# Designing a minibinder against a GCN5-related N-acetyltransferase

The target is a GCN5-related N-acetyltransferase from *Shewanella*.

Target sequence: MQLTWLAPNERIEVKKFYRQHMPYARLLHKESICVLTQTGSTSANGIEITSSAISCSEIVASARIRPIGQLAILTGMLVHPDYRGQGVGHRLMRELSPVISDGSTYIFALAHLEEFYSQHGVSVIADAPNDIAQLFLKYQSSDKELVLMGLAGAIER

Starting binder sequence: MELETYYVLIDIEKEDENTGEPYIVAEYEFELEAKDDEDIKEQVKKIGKKLLKKHGLLKPGDANIYIIFQNEKGNSLYVEPDEV

Structure prediction before any mutation:
């Protein structure tokens, strides 16, 4: 499996992927979007798959980084239904580790996914920067229980 | 010259007046036939302008419109927001 970060003009296929499997998602222009694809053991004529050649049917998983000023949230974690239960979500989180490890990226996690994210160097935090905390309150809703997660011990101010 | 089929995606975003956070006003997707990339670009600009008018968003700075289109080969192209 290979992680690819998509340019703005490379988003049609990943939007189809979200529409099929997470139709309520709204992909904002300012977001950074990545996909996991199966690495080609089957590329015709020995041509490697590039981001411009990625089909929706080749996407195994996706995630988005939404910037909030100088900070960010990780959102839209989506594993293709046929690949669930195979560790793909954990693989995607390991590939995202460099993006998260600087402490500037937060996760508004569904409460039942807290343990999943905790395996990747983040924990529930009580003290977040004001912009993140205010946005978290807006994301809370009556039909979803969210927890605010971040890199443990990230900010001493 | 023969027409090609293009898949077109249009997102209209606004920013919240108080927080500056962008949000999606409307999304459109459809297919168009066009002679070439220049023809489809001209067609989608016209469509984009009509859609902005429909939403009352024709003033500069009212909204950002993002138009992506893909030819039959799967190559994606786009129109810059300020071209609409």
């Amino acid at each position: 499996m290979q992680l690819t970060w998509l340019a703005p003009n490379e988003r049609i296929e990943v939007k189809k992927f979200y529409r099929q499997h997470m139709p309520y998602a709204r992909l904002l222009h300012k977001e950074s979007i990545c996909v996991l694809t199966q690495t080609g053991s089957t590329s015709a004529n020995g041509i490697e798959i590039t981001s411009s050649a990625i089909s929706c049917s080749e996407i195994v998983a996706s995630a988005r980084i939404r910037p909030i000023g100088q900070l960010a949230i990780l959102t839209g974690m989506l594993v293709h239904p046929d690949y669930r239960g195979q560790g793909v979500g954990h693989r995607l989180m390991r590939e995202l580790s460099p993006v998260i490890s600087d402490g500037s990226t937060y996760i508004f996690a569904l409460a039942h996914l807290e343990e999943f994210y905790s395996q990747h160097g983040v924990s529930v935090i009580a003290d977040a920067p004001n912009d993140i905390a205010q946005l978290f309150l807006k994301y809370q809703s009556s039909d979803k229980e969210l927890v605010l997660m971040g890199l443990a011990g990230a900010i001493e101010r | 010259m023969e027409l090609e089929t293009y898949y077109v995606l249009i997102d209209i975003e606004k920013e919240d007046e108080n927080t500056g956070e962008p949000y999606i006003v409307a999304e459109y997707e459809f297919e168009l036939e066009a002679k070439d990339d220049e023809d489809i670009k001209e067609q989608v600009k016209k469509i984009g302008k009509k859609l902005l008018k429909k939403h009352g968003l024709l003033k500069p700075g009212d909204a950002n419109i993002y138009i992506i289109f893909q030819n039959e080969k799967g190559n994606s192209l786009y129109v810059e927001p300020d071209e609409v």

All structures and outcomes here are computational predictions, and none has been tested experimentally.

## Mutant 1

The substitution L9→D puts a charge on the binder's first strand. The starting design has no reliable placement on the target, so L9 has no assignable contacts. Predicted binding is reduced, and L9 stays. Placement remains uncertain, leaving the loss unexplained.

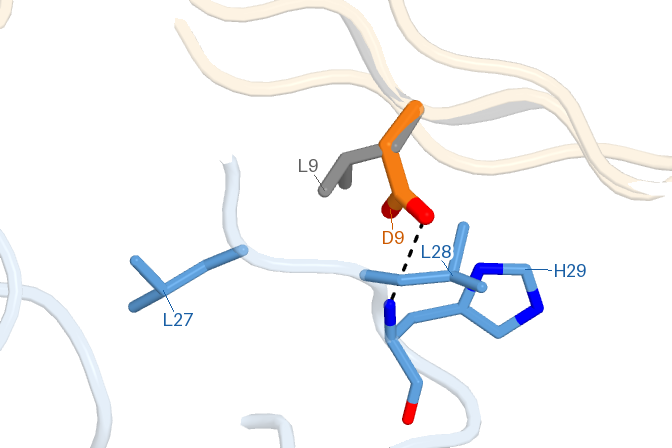
L9→D (old side chain gray, new orange) near target L27, L28 and H29 (blue), with the old binder overlaid on the new pose. Here and below, any dashes link polar atoms that lie close in one sampled model; the description keeps to bonds found in a majority of the models.

## Mutant 2

E13→V and I24→Q alter the binder's first and second strands, at positions with no established partners. The mutant is a poorer predicted binder and is dropped. It too lacks a dependable interface to interpret.

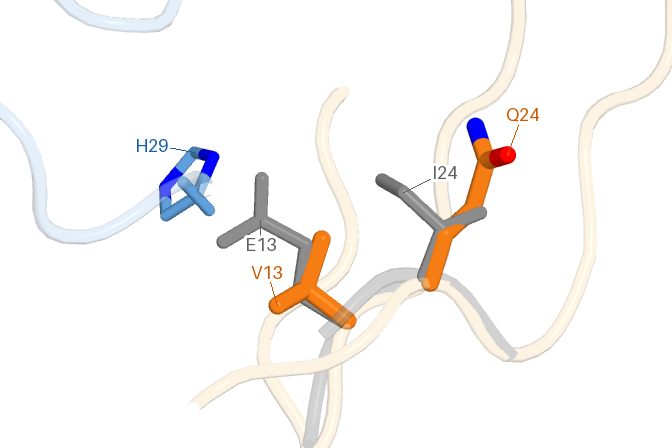
E13→V and I24→Q with target H29, the old binder overlaid on the new pose.

## Mutant 3

Y7→R and E29→N make the same two strands more positive, again at positions without known contacts. The result is expected to be a weaker binder and is discarded. No trustworthy contacts emerge to show why.

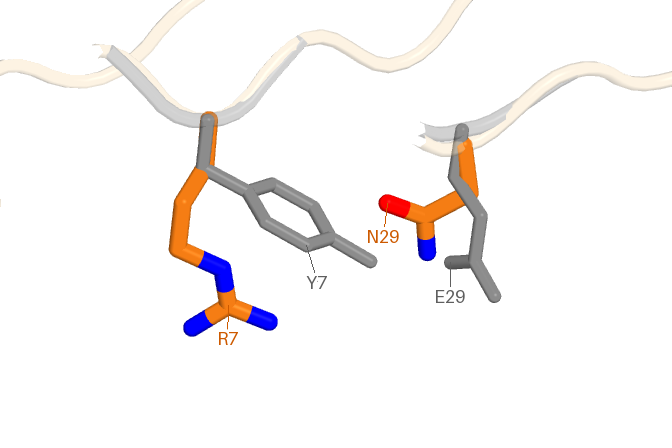
Y7→R and E29→N, the old binder overlaid on the new pose, with no target residue close enough to draw.

## Mutant 4

E21→D and E29→D shorten two second-strand acids whose partners are undefined. Predicted binding is reduced, so both glutamates remain. With docking still uncertain, so is the cause.

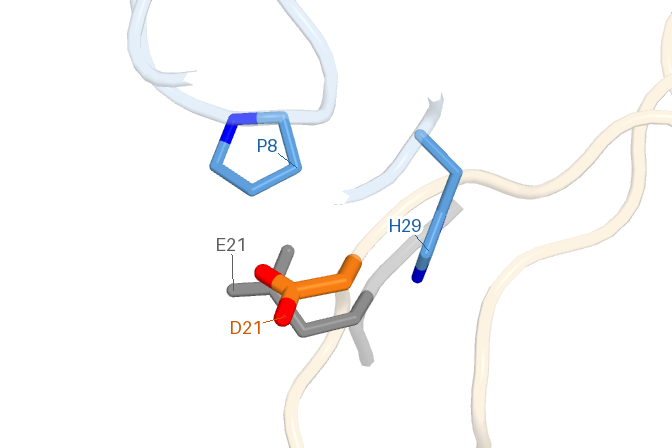
E21→D with target P8 and H29, the old binder overlaid on the new pose.

## Mutant 5

P22→G and Y23→V remove neighboring rings from the second strand, neither with an assigned contact. Predicted binding is essentially unchanged. The mutant finds no convincing placement, and the starting sequence remains the best design so far.

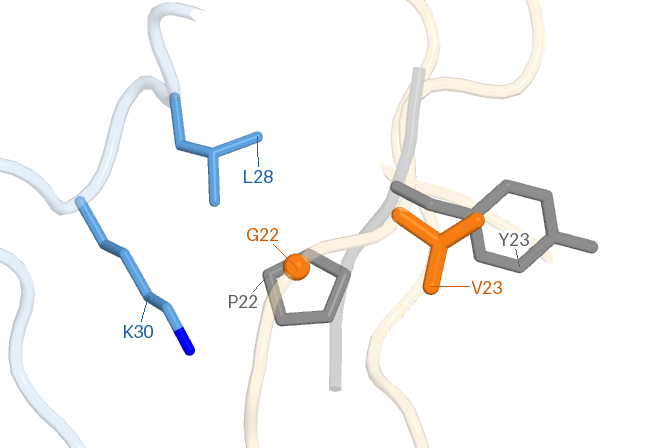
P22→G and Y23→V with target L28 and K30.

## Mutant 6

I68→L reshapes a hydrophobic side chain on the third strand, while Y78→E trades a ring for an acid on the fourth. Neither old residue has defined contacts. This is a better predicted binder, and both substitutions are kept.

The binder now docks reliably, with L68 against target N9 and I12, and E78 against target N9. Leucine may fit this patch better, or tyrosine may have been an obstacle, but the two effects cannot be separated.

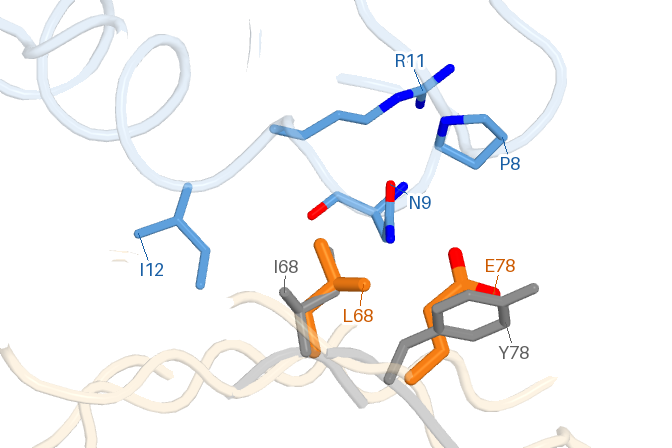
I68→L and Y78→E with target P8, N9, R11 and I12.

## Mutant 7

D11→I replaces a first-strand aspartate that forms a salt bridge with target K15. Predicted binding is greatly reduced, and D11 stays. Reliable docking is lost, probably because a hydrocarbon side chain offers no polar partner here.

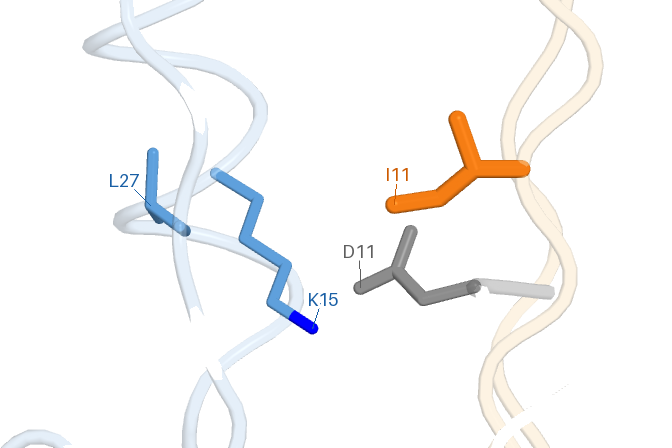
D11→I with target K15 and L27.

## Mutant 8

D11→W puts a large aromatic group in place of the same partner of target K15. The mutant is a far poorer predicted binder and is dropped. Placement again becomes uncertain, suggesting that this site suits a small polar residue.

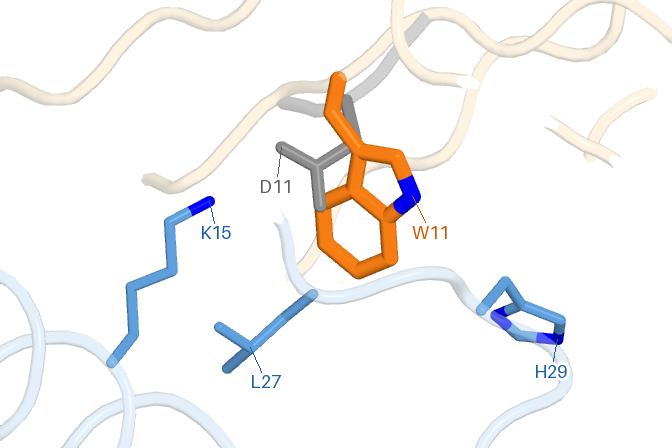
D11→W, overlaid on the earlier design's pose, with target K15, L27 and H29.

## Mutant 9

T19→D changes a binder loop residue that makes no consistent target contact. Predicted binding is improved, and D19 is carried forward. It forms a salt bridge with K138 on a target helix, while binder E27 comes to rest against target R26. The added charge pair probably helps anchor the loop.

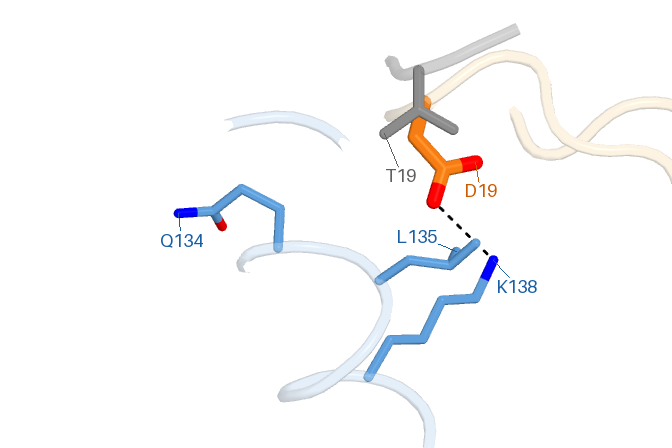
T19→D with target Q134, L135 and K138.

## Mutant 10

L9→D is combined with F69→M on the third strand. Binder L9 lies against target I12 and K15, whereas F69 only grazes I12. The mutant is expected to be a stronger binder and becomes the best design so far.

D9 forms salt bridges with target K15 and R19, and M69 remains peripheral. Binder S76 gains contact with target E10, while binder E27 loses its bridge to K15. An acid plausibly suits this basic helix face, although M69 may contribute. L9→D alone was unfavorable in mutant 1, so its value may depend on the binder already being docked.

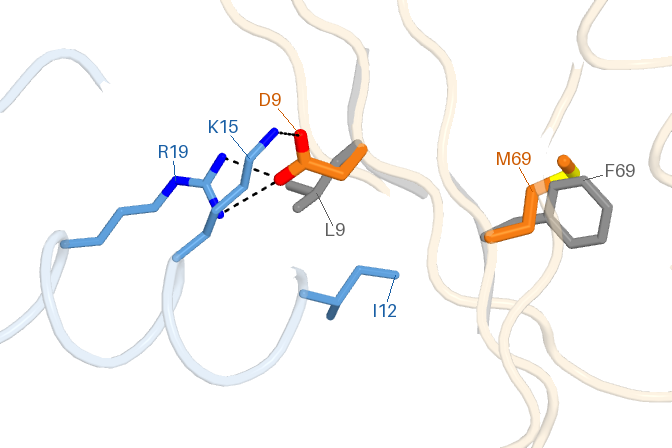
L9→D and F69→M with target I12, K15 and R19.

## Mutant 11

D9→I removes the acid paired with target K15 and R19, and I24→Y enlarges a second-strand residue resting on target R26 and L28. Predicted binding is reduced, and neither is kept.

I9 touches target I12 and K15 without salt bridges, and Y24 retains only R26. Binder E27 regains its bridge to K15, but binder E29 and S76 lose their packing with target R19 and E10, respectively. Either substitution could be responsible.

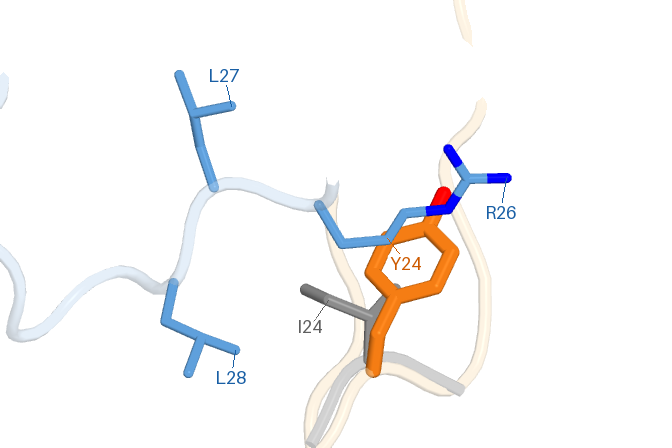
I24→Y with target R26, L27 and L28.

## Mutant 12

I24→W changes only the isoleucine lying against target R26 and L28. A much weaker binder is expected, so I24 stays. Like tyrosine, tryptophan keeps R26 but loses L28. Binder S76 and E78 also lose their packing with target E10 and N9, although binder E27 gains a bridge to target R19. The bulky ring may shift the whole sheet.

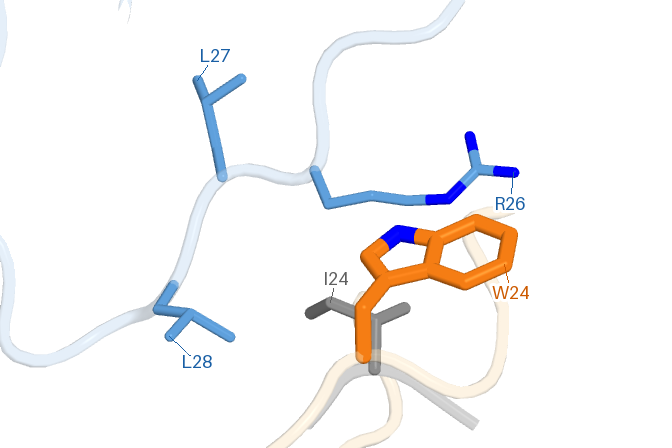
I24→W with target R26, L27 and L28.

## Mutant 13

Y7→E replaces a first-strand ring lying on target I12 and K16, and G74→M adds a side chain where the fourth strand just brushes target S52. The mutant is a better predicted binder, and both substitutions are retained.

E7 forms a salt bridge with target K16, despite sitting near the like charge of target E13. M74 reaches target E13, A53 and S55, and binder Q70 gains a hydrogen bond to target E13. The benefit may come from methionine's added contact surface, the charge pair, or both.

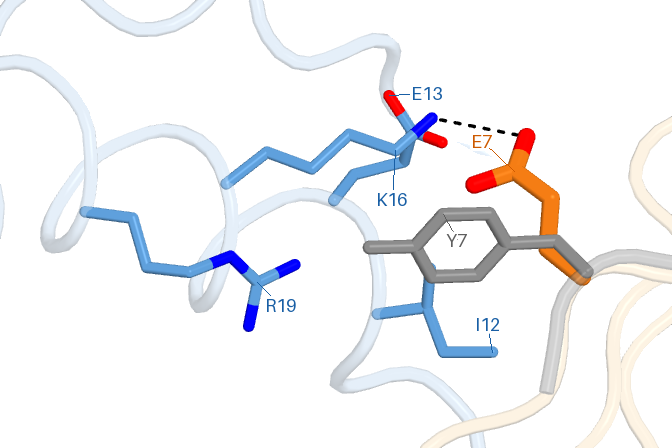
Y7→E with target I12, E13, K16 and R19.

## Mutant 14

D11→N neutralizes an acid paired with target K15 while preserving its size. Predicted binding is about the same, and D11 remains. In place of the salt bridge, N11 forms a hydrogen bond to the backbone of target L27. Alongside mutants 7 and 8, this suggests that small size and polarity matter more here than charge.

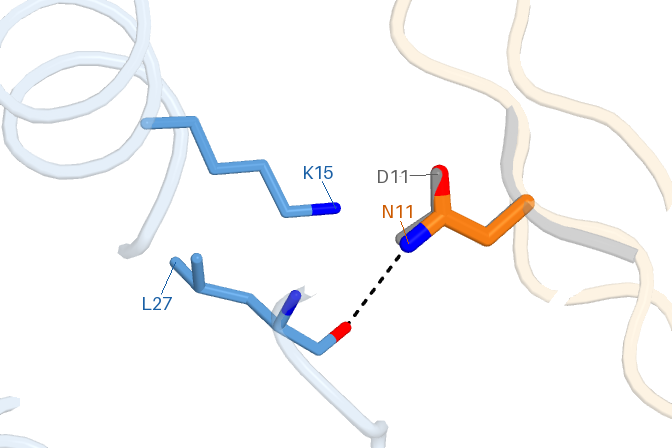
D11→N with target K15 and L27.

## Mutant 15

E7→F removes the acid near target K16 and E13. S76→N replaces a fourth-strand serine that touches target N9 and E10 and hydrogen bonds to the N9 backbone. The pair leaves predicted binding effectively unchanged and is not adopted.

F7 lies on target I12 and K16, as tyrosine did, while N76 keeps only packing with target N9. Aromatic contact and relief of charge repulsion may offset the lost polar interactions.

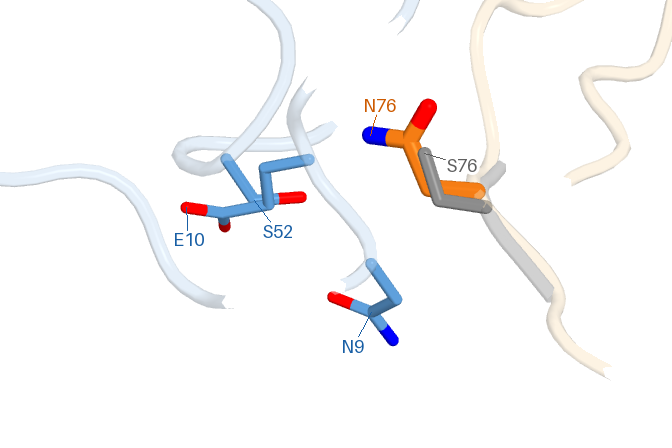
S76→N with target N9, E10 and S52.

## Mutant 16

E13→R reverses a charge on the binder's first strand, and D16→E lengthens a nearby acid. Binder E13 touches target L28 and hydrogen bonds to the backbone of target H29, while D16 pairs with target K138. Predicted binding is sharply reduced, and both are discarded.

The binder no longer has a dependable placement. Arginine probably cannot replace glutamate as a hydrogen bond acceptor, though the longer acid at position 16 may also interfere.

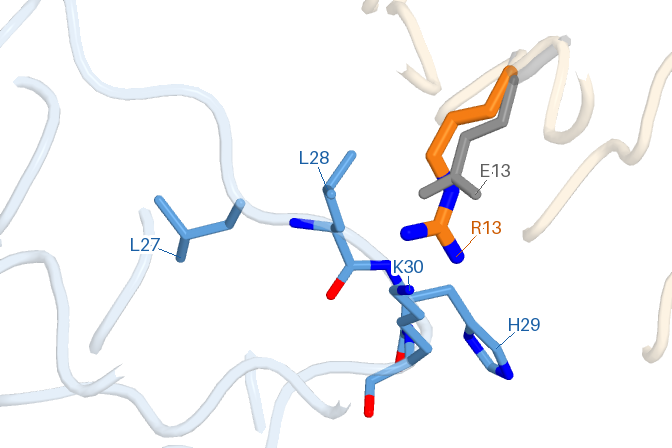
E13→R, overlaid on the earlier design's pose, with target L27, L28, H29 and K30.

## Mutant 17

D19→M in the loop and E21→Y on the second strand replace acids paired with target K138 and K30, respectively. This mutant is a poorer predicted binder and is dropped. M19 rests against K138, and Y21 only skims target K30 and L135. These contacts apparently fail to compensate for the lost salt bridges.

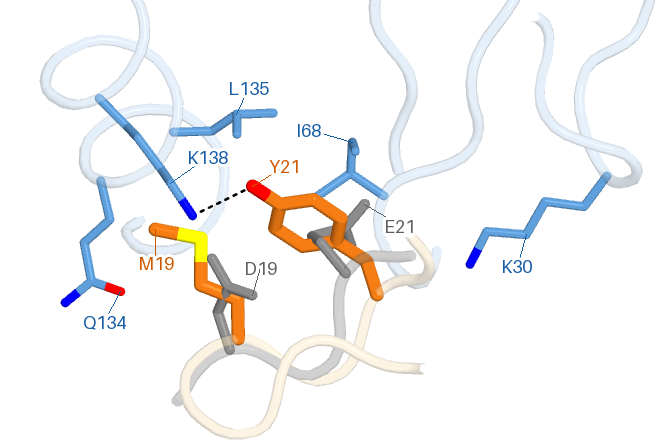
D19→M and E21→Y with target K30, I68, Q134, L135 and K138.

## What the target wants from a binder

The best design overall is mutant 13, a far better predicted binder than the start, with a confidently modelled interface. It carries Y7→E, L9→D, T19→D, I68→L, F69→M, G74→M and Y78→E.

Final sequence: MELETYEVDIDIEKEDENDGEPYIVAEYEFELEAKDDEDIKEQVKKIGKKLLKKHGLLKPGDANIYILMQNEKMNSLEVEPDEV

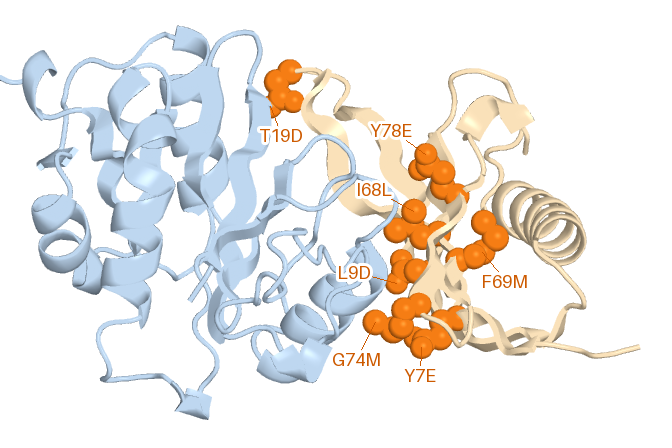
The final complex, with the target pale blue, the binder pale orange and side chains that differ from the start as orange spheres.

The predictions favor an acidic sheet facing the target's basic residues. Binder D9 pairs with target K15 and R19, E29 with R19, E21 with K30, and both D16 and D19 with K138. Binder position 11 suits a small polar residue, aspartate or asparagine, and glutamate at position 13 engages the backbone of target H29. Position 7 appears to accept either an acid or an aromatic ring.

They also favor aliphatic packing, with binder I24 on target R26 and L28, L68 on target N9, R11 and I12, and M74 on target E13, A53 and S55. The binder's polar Q70, S76 and E78 add contacts along the target stretch from N9 to E13. Of the retained substitutions, only T19→D shows its benefit in isolation.

The predictions disfavor hydrophobic residues at binder position 11 and large rings at 24. Evidence from paired substitutions also argues against a positive charge at 13 and against replacing the docked binder's acids at 9, 19 and 21 with hydrophobic side chains.